# Antibody Fv variants against a Streptomyces recombinase domain protein

The target is a Streptomyces resolvase/invertase-type recombinase catalytic domain-containing protein.

Target sequence: MNDSLWGRLSAEGQQEVDRLIAAGRNVQAILVMRECATGLKPGIHECVDLLDWRFIALRQASDER

Starting Fv, numbered sequentially along each chain: VH: QVQLVQSGAEVKKPGASVKVSCKASGYTFDHHFTHWVRQAPGQGLEWMGRILYRGGITKYAPRLQDRVTMTRDTSTSTVYMELSSLRSEDTAVYYCARYDYDLDDQYRSKIYWGQGTTVTVSS VL: DVVMTQSPLSLPVTLGQPASISCKSSQSLLDDDGINLLNWFQQRPGQSPRRLIYKASTRDSGVPDRFSGSGSGTDFTLKISRVEAEDVGVYYCMQSILLPYTFGQGTRLEIK

Predicted structure:
């Protein structure tokens, strides 16, 4: 599920989402997912799932460095 | 209060390009989308595309994607829509519409409309 | 593309009487949270469009309560409980679930 929505964002969209999550701007990150993903506009639950996955991934990348 | 002022009317020949500006005044917020909608004389509304102001991320209607470009200039709070290879059927009023989404409710937004820009394409 | 079909296309109404406009979509407008992504716009003569309703039934800020929206999935209705002179104009439904966003043909409301 999360890989599906993530793949529906352009590289620029993915970068903007990660930047917003890293800055703690979760509501704006969800807005980018909903308005910039290709295909059917994703619902809030799908966007929150993606947010959670990316938040964990970004913290794990930071911790491993 | 946000106000959107569009550039003035344009008369163009087939094959030319037109670039319409949409300038915001008042309070500005960088996470908003600007949509472009056009209306041919006596006809309904057609969505052309949109641009996310921050980052400049665009999406265009497939019928127009080969000819339309949307950009923004953050230093002047202005969004642009450029349509190339103009045809007579591109004669229309072009509107910009800015969507400012509520931070607490992703379904709620405020919409600000420009006054419209008449583009006439004639031989 | 999602095709949006309005009826009637012309709607003469007597002042103070109700008006009803139908909008049908070629596919469901329900998102995966169960929200209908259907919008209603009003365009008064010589003016830019104005949104009246979003999420099928939620009135936008500053819209009089005589306007109401209903329906779900593929069948939607805009109602005006008591038509006033200022309501003259063209009404459009628009879906916002799938790009490109698409409008109905418009319904021209006139006072007879």
């Amino acid at each position: 599920m999360n890989d599906s929505l993530w793949g529906r964002l352009s590289a620029e969209g993915q970068q903007e989402v990660d930047r917003l999550i890293a800055a703690g701007r979760n509501v704006q990150a969800i807005l980018v997912m909903r308005e910039c993903a290709t295909g059917l506009k994703p619902g809030i639950h799908e966007c929150v799932d993606l947010l959670d996955w990316r938040f964990i991934a970004l913290r794990q990348a930071s911790d491993e460095r | 209060q946000v106000q959107l002022v569009q550039s003035g009317a344009e008369v163009k020949k087939p094959g030319a390009s037109v670039k319409v500006s949409c300038k915001a005044s008042g309070y500005t917020f960088d996470h908003h989308f600007t949509h472009w909608v056009r209306q041919a004389p006596g006809q309904g509304l057609e969505w052309m595309g949109r641009i996310l102001y921050r980052g400049g991320i665009t999406k265009y209607a497939p019928r127009l994607q080969d000819r339309v470009t949307m950009t923004r200039d953050t230093s002047t709070s202005t969004v642009y829509m450029e349509l190339s290879s103009l045809r007579s059927e591109d004669t229309a009023v072009y509107y910009c519409a800015r969507y400012d989404y509520d931070l607490d409710d992703q379904y709620r937004s405020k919409i600000y409309w420009g006054q419209g820009t008449t583009v006439t394409v004639s031989s | 593309d999602v095709v949006m079909t309005q009826s009637p296309l012309s709607l003469p109404v007597t002042l103070g009487q109700p008006a009803s406009i139908s909008c049908k979509s070629s596919q469901s407008l329900l998102d995966d949270d169960g929200i209908n992504l259907l919008n209603w716009f009003q365009q008064r003569p010589g003016q830019s469009p104005r949104r009246l309703i979003y999420k099928a039934s939620t009135r936008d800020s500053g819209v009089p309560d005589r306007f109401s929206g209903s329906g779900s999935g593929t069948d939607f209705t805009l109602k005006i409980s008591r038509v006033e002179a200022e309501d003259v104009g063209v009404y459009y439904c628009m879906q916002s679930i799938l790009l490109p966003y698409t409008f109905g043909q418009g319904t021209r409301l006139e006072i007879k």

All structures and binding effects are computed predictions, not measurements.

## Heavy-chain Ile57→Val / light-chain Leu98→Glu

This variant's predicted affinity is lower than that of the starting design. Originally, heavy-chain Ile57 rests against target Glu12 and Glu16, and light-chain Leu98 against target Gly39 and Leu40. Valine shortens one nonpolar side chain and glutamate puts a charge in place of the other. Either could cost packing, but the variant cannot be placed reliably on the target.

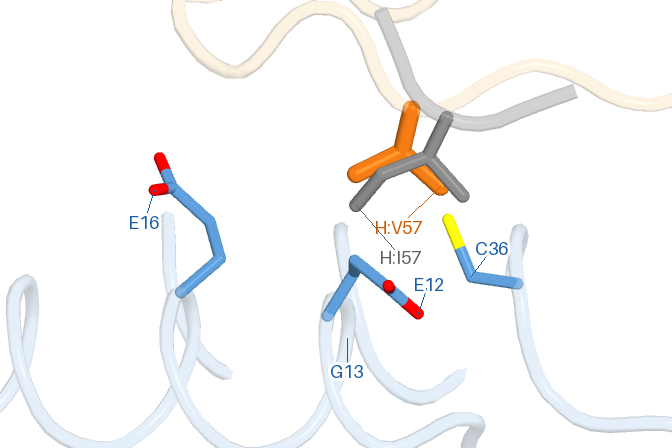
Heavy-chain Ile57→Val, with the old side chain gray, the new one orange, and target Glu12, Gly13, Glu16 and Cys36 blue. In every panel, a dashed line is a polar contact in that particular model; the text follows the consensus of the predictions, so the two can differ.

## Light-chain Leu98→His

Relative to the starting design, Leu98→His is predicted to bind worse. No dependable binding geometry emerges, but the more polar histidine plausibly suits target Gly39 and Leu40 less well than leucine does.

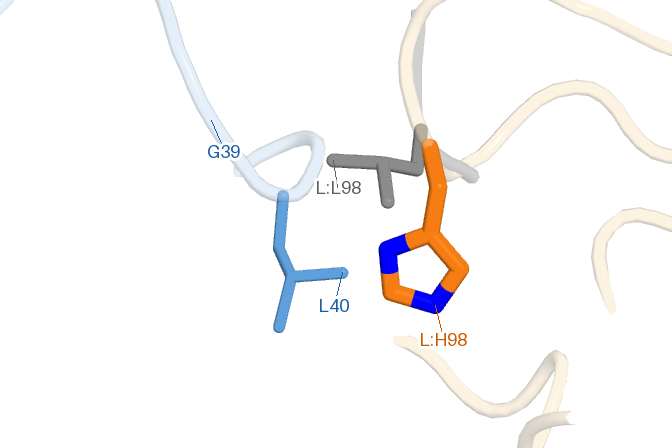
Light-chain Leu98→His, superimposed on the earlier pose, with target Gly39 and Leu40.

## Light-chain Leu37→Pro

For this variant, modelled binding deteriorates. Light-chain Leu37 lies against target Lys41. Proline may lose that contact or distort the antibody loop, although the variant's structure is too uncertain to tell.

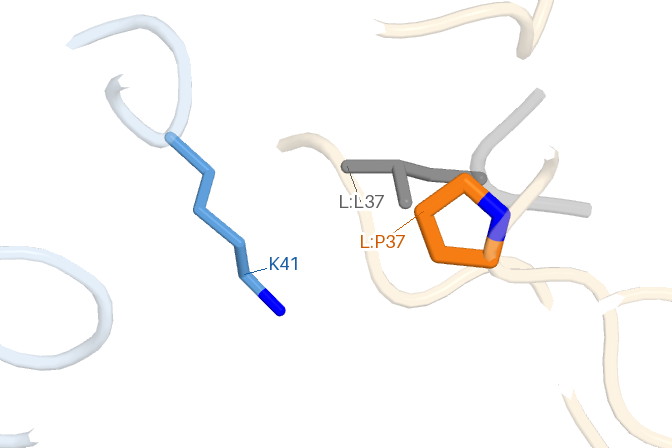
Light-chain Leu37→Pro beside target Lys41.

## Heavy-chain Gln106→Ile / heavy-chain Tyr107→Asp / light-chain Ile97→Val

Predicted affinity is about the same as that of the starting design, which is retained. Heavy-chain Ile106 keeps glutamine's contacts with target Ile30 and Leu31 but loses Ile44. Heavy-chain Asp107 trades tyrosine's packing against target Arg34 and Ile44 for a salt bridge with Arg34. Light-chain Val97 preserves the backbone hydrogen bond to target Lys41 but no longer reaches Leu40. The new charge pair may balance the lost packing.

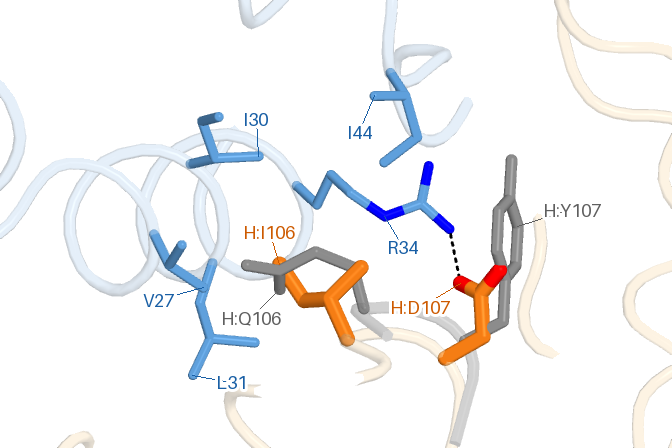
Heavy-chain Gln106→Ile/Tyr107→Asp with target Ile30, Leu31, Arg34 and Ile44.

## Light-chain Ile97→Val

Relative to the starting design, Ile97→Val alone is expected to bind worse. Its placement is uncertain, so reduced contact with target Leu40 is only an inference. The result suggests that the heavy-chain replacements in the preceding design offset a cost of valine.

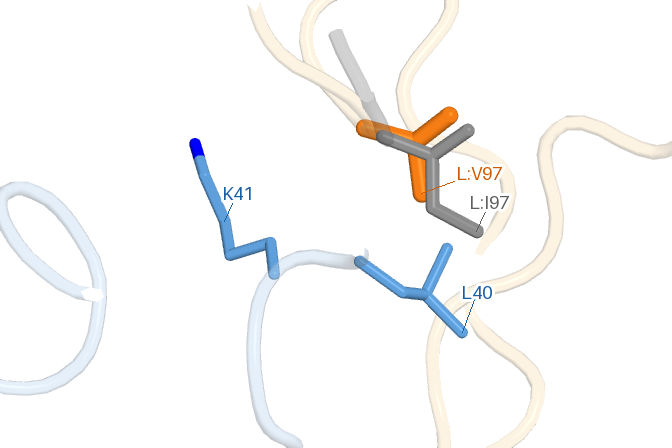
Light-chain Ile97→Val beside target Leu40 and Lys41.

## Heavy-chain His31→Phe

For this variant, predicted binding improves greatly, making it the best design so far. Histidine contacts target Leu20 and Gln28, whereas phenylalanine lies against Gln28, Leu31 and Val32. A nonpolar ring probably suits this largely hydrophobic helical patch better than a polar imidazole. Nearby, heavy-chain Arg54 takes up contact with target Leu20.

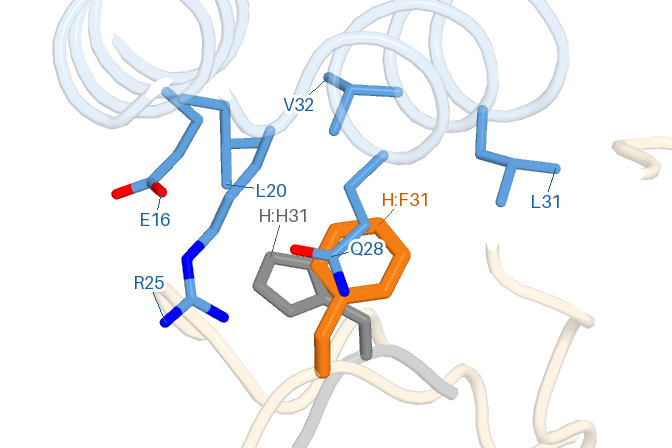
Heavy-chain His31→Phe with target Leu20, Gln28, Leu31 and Val32.

## Heavy-chain Gln106→Ile

Computed affinity is about the same as that of the Phe31 design, and the replacement is not kept. Both side chains contact target Leu31 and Ile44, but isoleucine gives up Val27 and Ile30 while reaching Arg34. Packing seems to shift without a net gain.

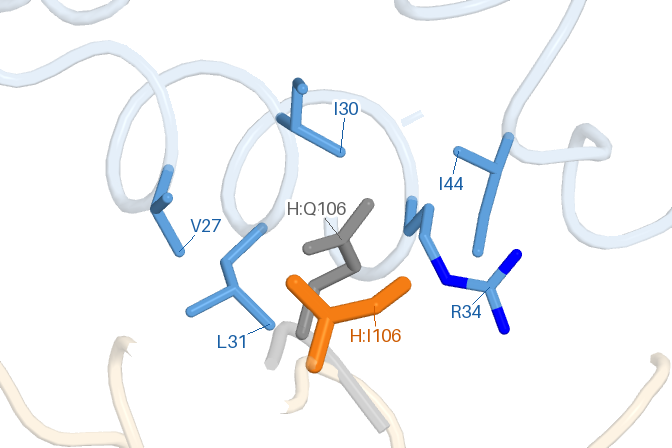
Heavy-chain Gln106→Ile with target Val27, Ile30, Leu31, Arg34 and Ile44.

## Light-chain Asp31→Tyr

Relative to the best design so far, Asp31→Tyr is predicted to bind about equally and is set aside. Aspartate forms a salt bridge with target Arg34. Tyrosine instead covers target Arg34, Lys41, Gly43 and Ile44, and hydrogen-bonds to the backbone of Pro42 and Ile44. This broader contact may only repay the lost salt bridge.

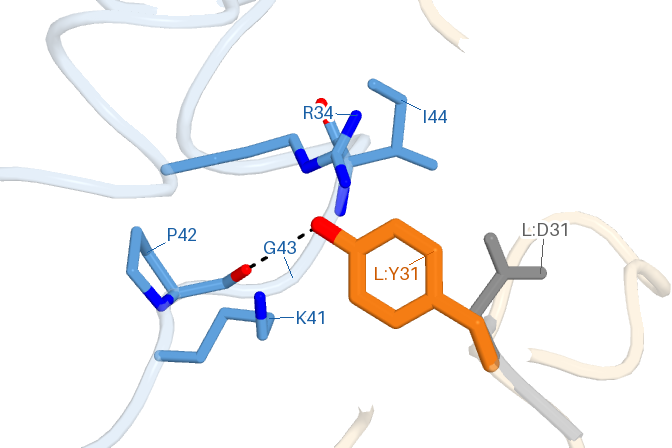
Light-chain Asp31→Tyr, with the old binder superimposed on the new pose, near target Arg34, Lys41, Pro42, Gly43 and Ile44.

## Heavy-chain Gly55→Asn / light-chain Tyr101→Phe

For this variant, modelled binding deteriorates sharply. Heavy-chain Asn55 contacts and hydrogen-bonds to target Glu16, which glycine only grazes. Light-chain Phe101 lacks the hydroxyl that bonds to target Glu35 and Lys41. Losing those bonds or glycine's backbone freedom could be responsible, and the two effects are not separated.

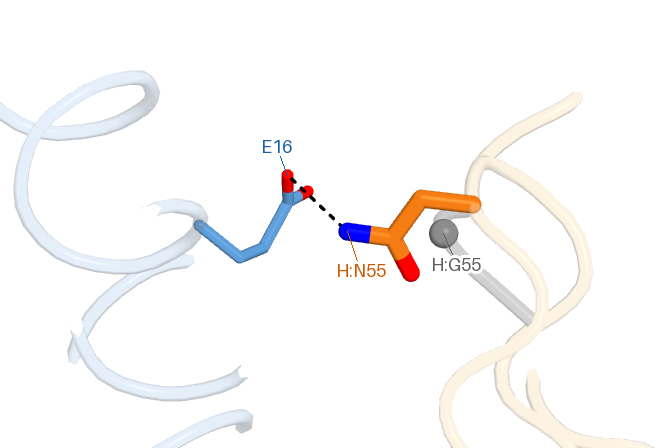
Heavy-chain Gly55→Asn beside target Glu16.

## Light-chain Asp32→Leu/Asp33→Asn

Predicted affinity is far lower than that of the best design so far. Light-chain Leu32 removes a negative charge near target Glu46 and contacts Pro42 and Gly43. Light-chain Asn33 keeps the hydrogen bond to the backbone of target Ile44 but loses the one to His45. Aspartate may be the better acceptor at the start of this target helix, though leucine could share the blame.

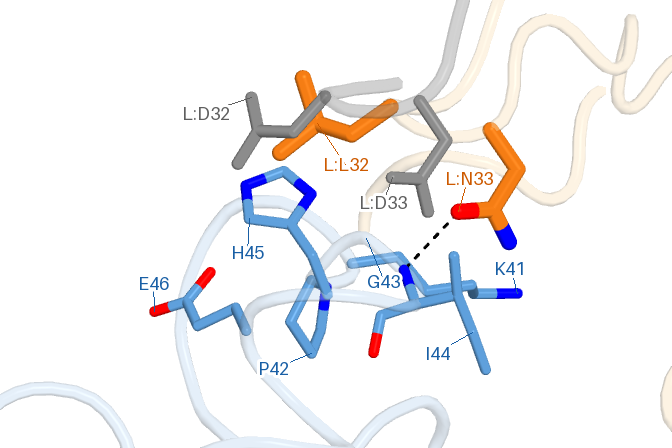
Light-chain Asp32→Leu/Asp33→Asn with target Lys41 through Glu46.

## Heavy-chain Phe31→Ala / light-chain Asp32→Asn / light-chain Leu37→Asp

Relative to the best design so far, this combination is expected to bind much worse. Light-chain Asn32 hydrogen-bonds to target Glu46, and light-chain Asp37 forms salt bridges with target Arg34 and Lys41. Heavy-chain Ala31, however, loses the ring's contacts with target Gln28, Leu31 and Val32. That loss plausibly outweighs the polar gains, although it is not tested alone.

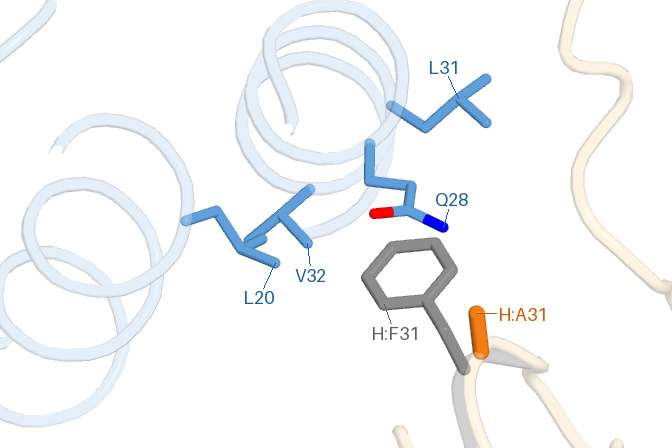
Heavy-chain Phe31→Ala with target Leu20, Gln28, Leu31 and Val32.

## Heavy-chain Phe31→Asn / light-chain Leu98→Tyr

For this variant, predicted binding falls steeply. No reliable complex is obtained, so new contacts cannot explain the result. Asparagine may be too small and polar for target Leu31 and Val32, and tyrosine may fit poorly against target Gly39 and Leu40.

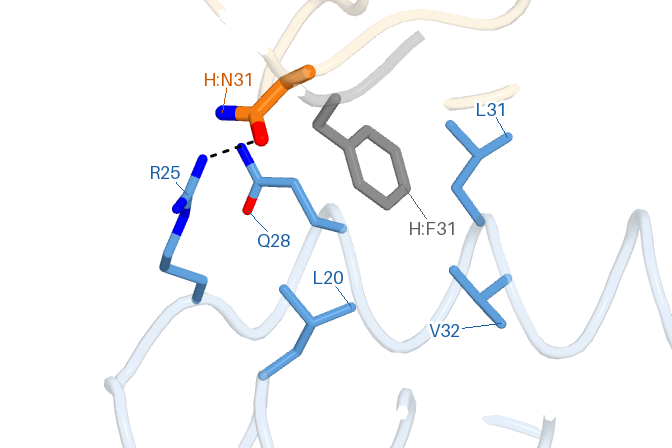
Heavy-chain Phe31→Asn with target Gln28, Leu31 and Val32.

## Light-chain Ile97→Trp

Computed affinity roughly matches that of the Phe31 design, which remains the best so far. Tryptophan leans against target Lys41, but isoleucine's backbone hydrogen bond to that residue disappears. Elsewhere, heavy-chain Asp30 gains salt bridges with target Arg19 and Arg25, while heavy-chain Tyr101 loses its bond to target Glu35. These changes may cancel.

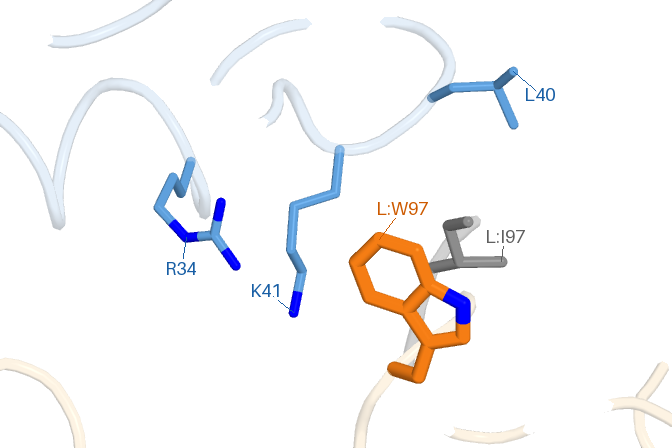
Light-chain Ile97→Trp with target Arg34, Leu40 and Lys41.

## Heavy-chain Ile57→Tyr

Relative to the best design so far, Ile57→Tyr is predicted to bind far worse. Tyrosine retains isoleucine's contacts with target Glu12 and Glu16 and adds a hydrogen bond to the Glu12 backbone. The contacts do not account for the decline.

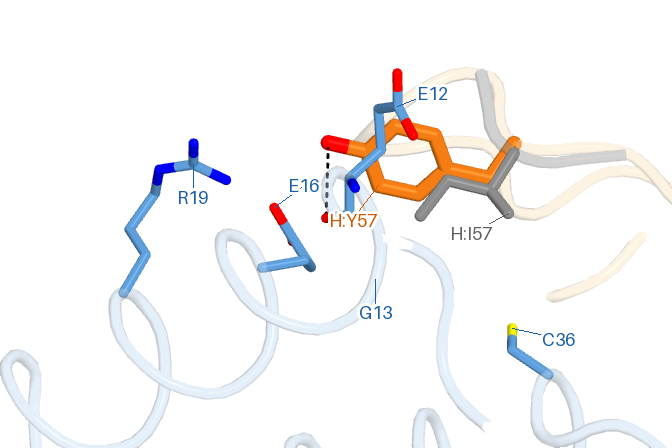
Heavy-chain Ile57→Tyr with target Glu12, Gly13, Glu16, Arg19 and Cys36.

## Heavy-chain Gln106→Ile / light-chain Asp32→Ser

For this variant, modelled binding improves, and both replacements are carried forward. Light-chain Asp32 sits near the like charge of target Glu46, whereas serine hydrogen-bonds to Glu46 and the backbone of target Gly43. Heavy-chain Ile106 keeps contact with target Ile30, Leu31 and Ile44 but loses Val27. Because Gln106→Ile alone makes little difference, serine probably supplies the gain, perhaps in concert with it, by turning repulsion into hydrogen bonding.

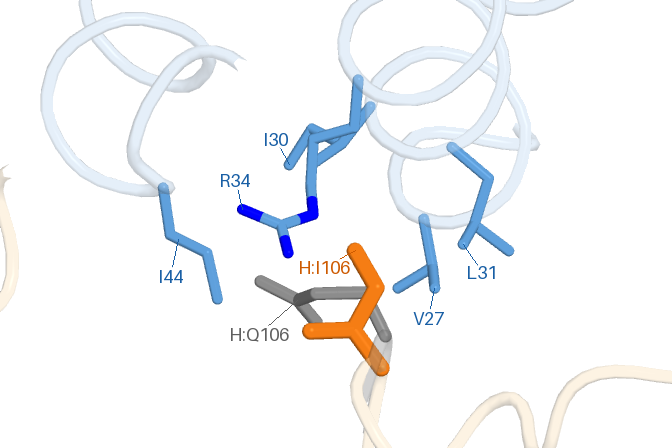
Heavy-chain Gln106→Ile with target Val27, Ile30, Leu31 and Ile44.

## Heavy-chain Phe31→Trp / heavy-chain Ile106→Ser / light-chain Ile97→Tyr

Predicted affinity is lower than that of the best design so far. Heavy-chain Trp31 keeps phenylalanine's contacts, reaches target Leu20 and bonds to Glu16, while heavy-chain Arg54 loses its salt bridge to that glutamate. Heavy-chain Ser106 touches target Leu31 but loses Ile30 and Ile44. Light-chain Tyr97 adds packing against target Lys41. The losses may outweigh what the larger rings add.

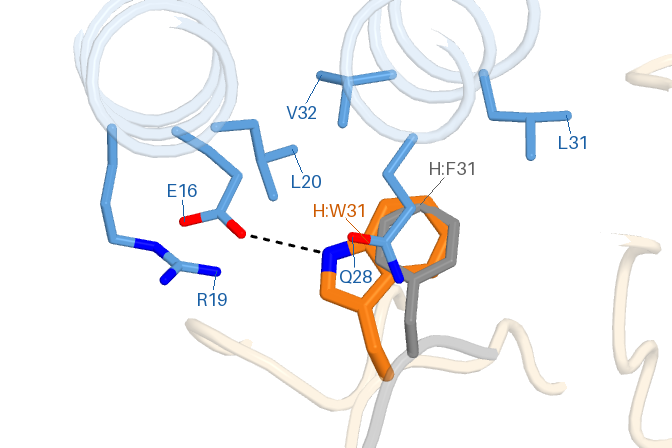
Heavy-chain Phe31→Trp with target Glu16, Leu20, Gln28, Leu31 and Val32.

## Heavy-chain Arg54→Ser / heavy-chain Tyr107→Asp / light-chain Tyr101→Trp

Relative to the best design so far, this combination is predicted to bind better, and all three replacements are kept. Heavy-chain Arg54 pairs with target Glu16 but lies near positively charged Arg25; serine instead hydrogen-bonds to target Glu16 and Arg19. Heavy-chain Asp30 gains a salt bridge with target Arg25.

Heavy-chain Asp107 trades contact with target Ile44 for a salt bridge with Arg34, which light-chain Asp31 relinquishes. Light-chain Trp101 loses tyrosine's bonds to target Glu35 and Lys41 and makes no lasting contact. Better charge matching may explain the net gain, but no single replacement can be credited.

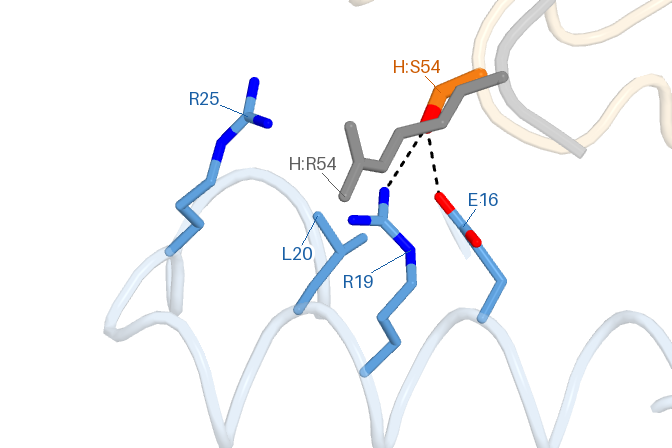
Heavy-chain Arg54→Ser with target Glu16, Arg19, Leu20 and Arg25.

## Heavy-chain His31→Phe/Arg54→Ser/Gln106→Ile/Tyr107→Asp with light-chain Asp32→Ser/Tyr101→Trp

This design ranks best overall, with a confidently modelled interface and far better predicted binding than the starting design.

Its sequence: VH: QVQLVQSGAEVKKPGASVKVSCKASGYTFDFHFTHWVRQAPGQGLEWMGRILYSGGITKYAPRLQDRVTMTRDTSTSTVYMELSSLRSEDTAVYYCARYDYDLDDIDRSKIYWGQGTTVTVSS VL: DVVMTQSPLSLPVTLGQPASISCKSSQSLLDSDGINLLNWFQQRPGQSPRRLIYKASTRDSGVPDRFSGSGSGTDFTLKISRVEAEDVGVYYCMQSILLPWTFGQGTRLEIK

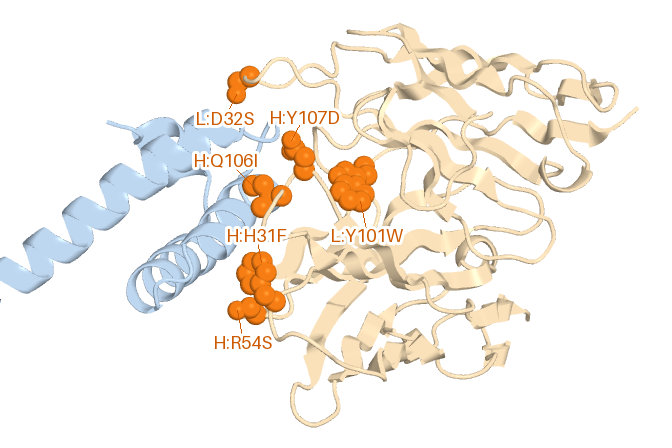
The final complex, with the target pale blue, the binder pale orange and side chains that differ from the start as orange spheres.

The predictions favor a hydrophobic core around target Leu31. The clearest preference is phenylalanine at heavy-chain position 31, with heavy-chain Phe33, Tyr101, Leu103 and Ile106 covering the same helix. On the target's Gly39–Lys41 loop, they favor keeping light-chain Leu37 and Leu98, and a large nonpolar residue at light-chain position 97.

Around this core, the favored design matches the target's polar groups. Heavy-chain Asp30 and Asp107 meet target Arg25 and Arg34, and the small, neutral heavy-chain Ser54 bonds to both target Glu16 and Arg19. Light-chain Ser32 and Asp33 hydrogen-bond along target Gly43–Glu46.

The predictions argue against heavy-chain Tyr57 and light-chain Pro37, Val97 and His98, each unfavorable alone. Less directly, combined replacements suggest avoiding small side chains at heavy-chain position 31 and like charges beside target Arg25 or Glu46. Extra contacts from a larger side chain do not by themselves improve predicted binding.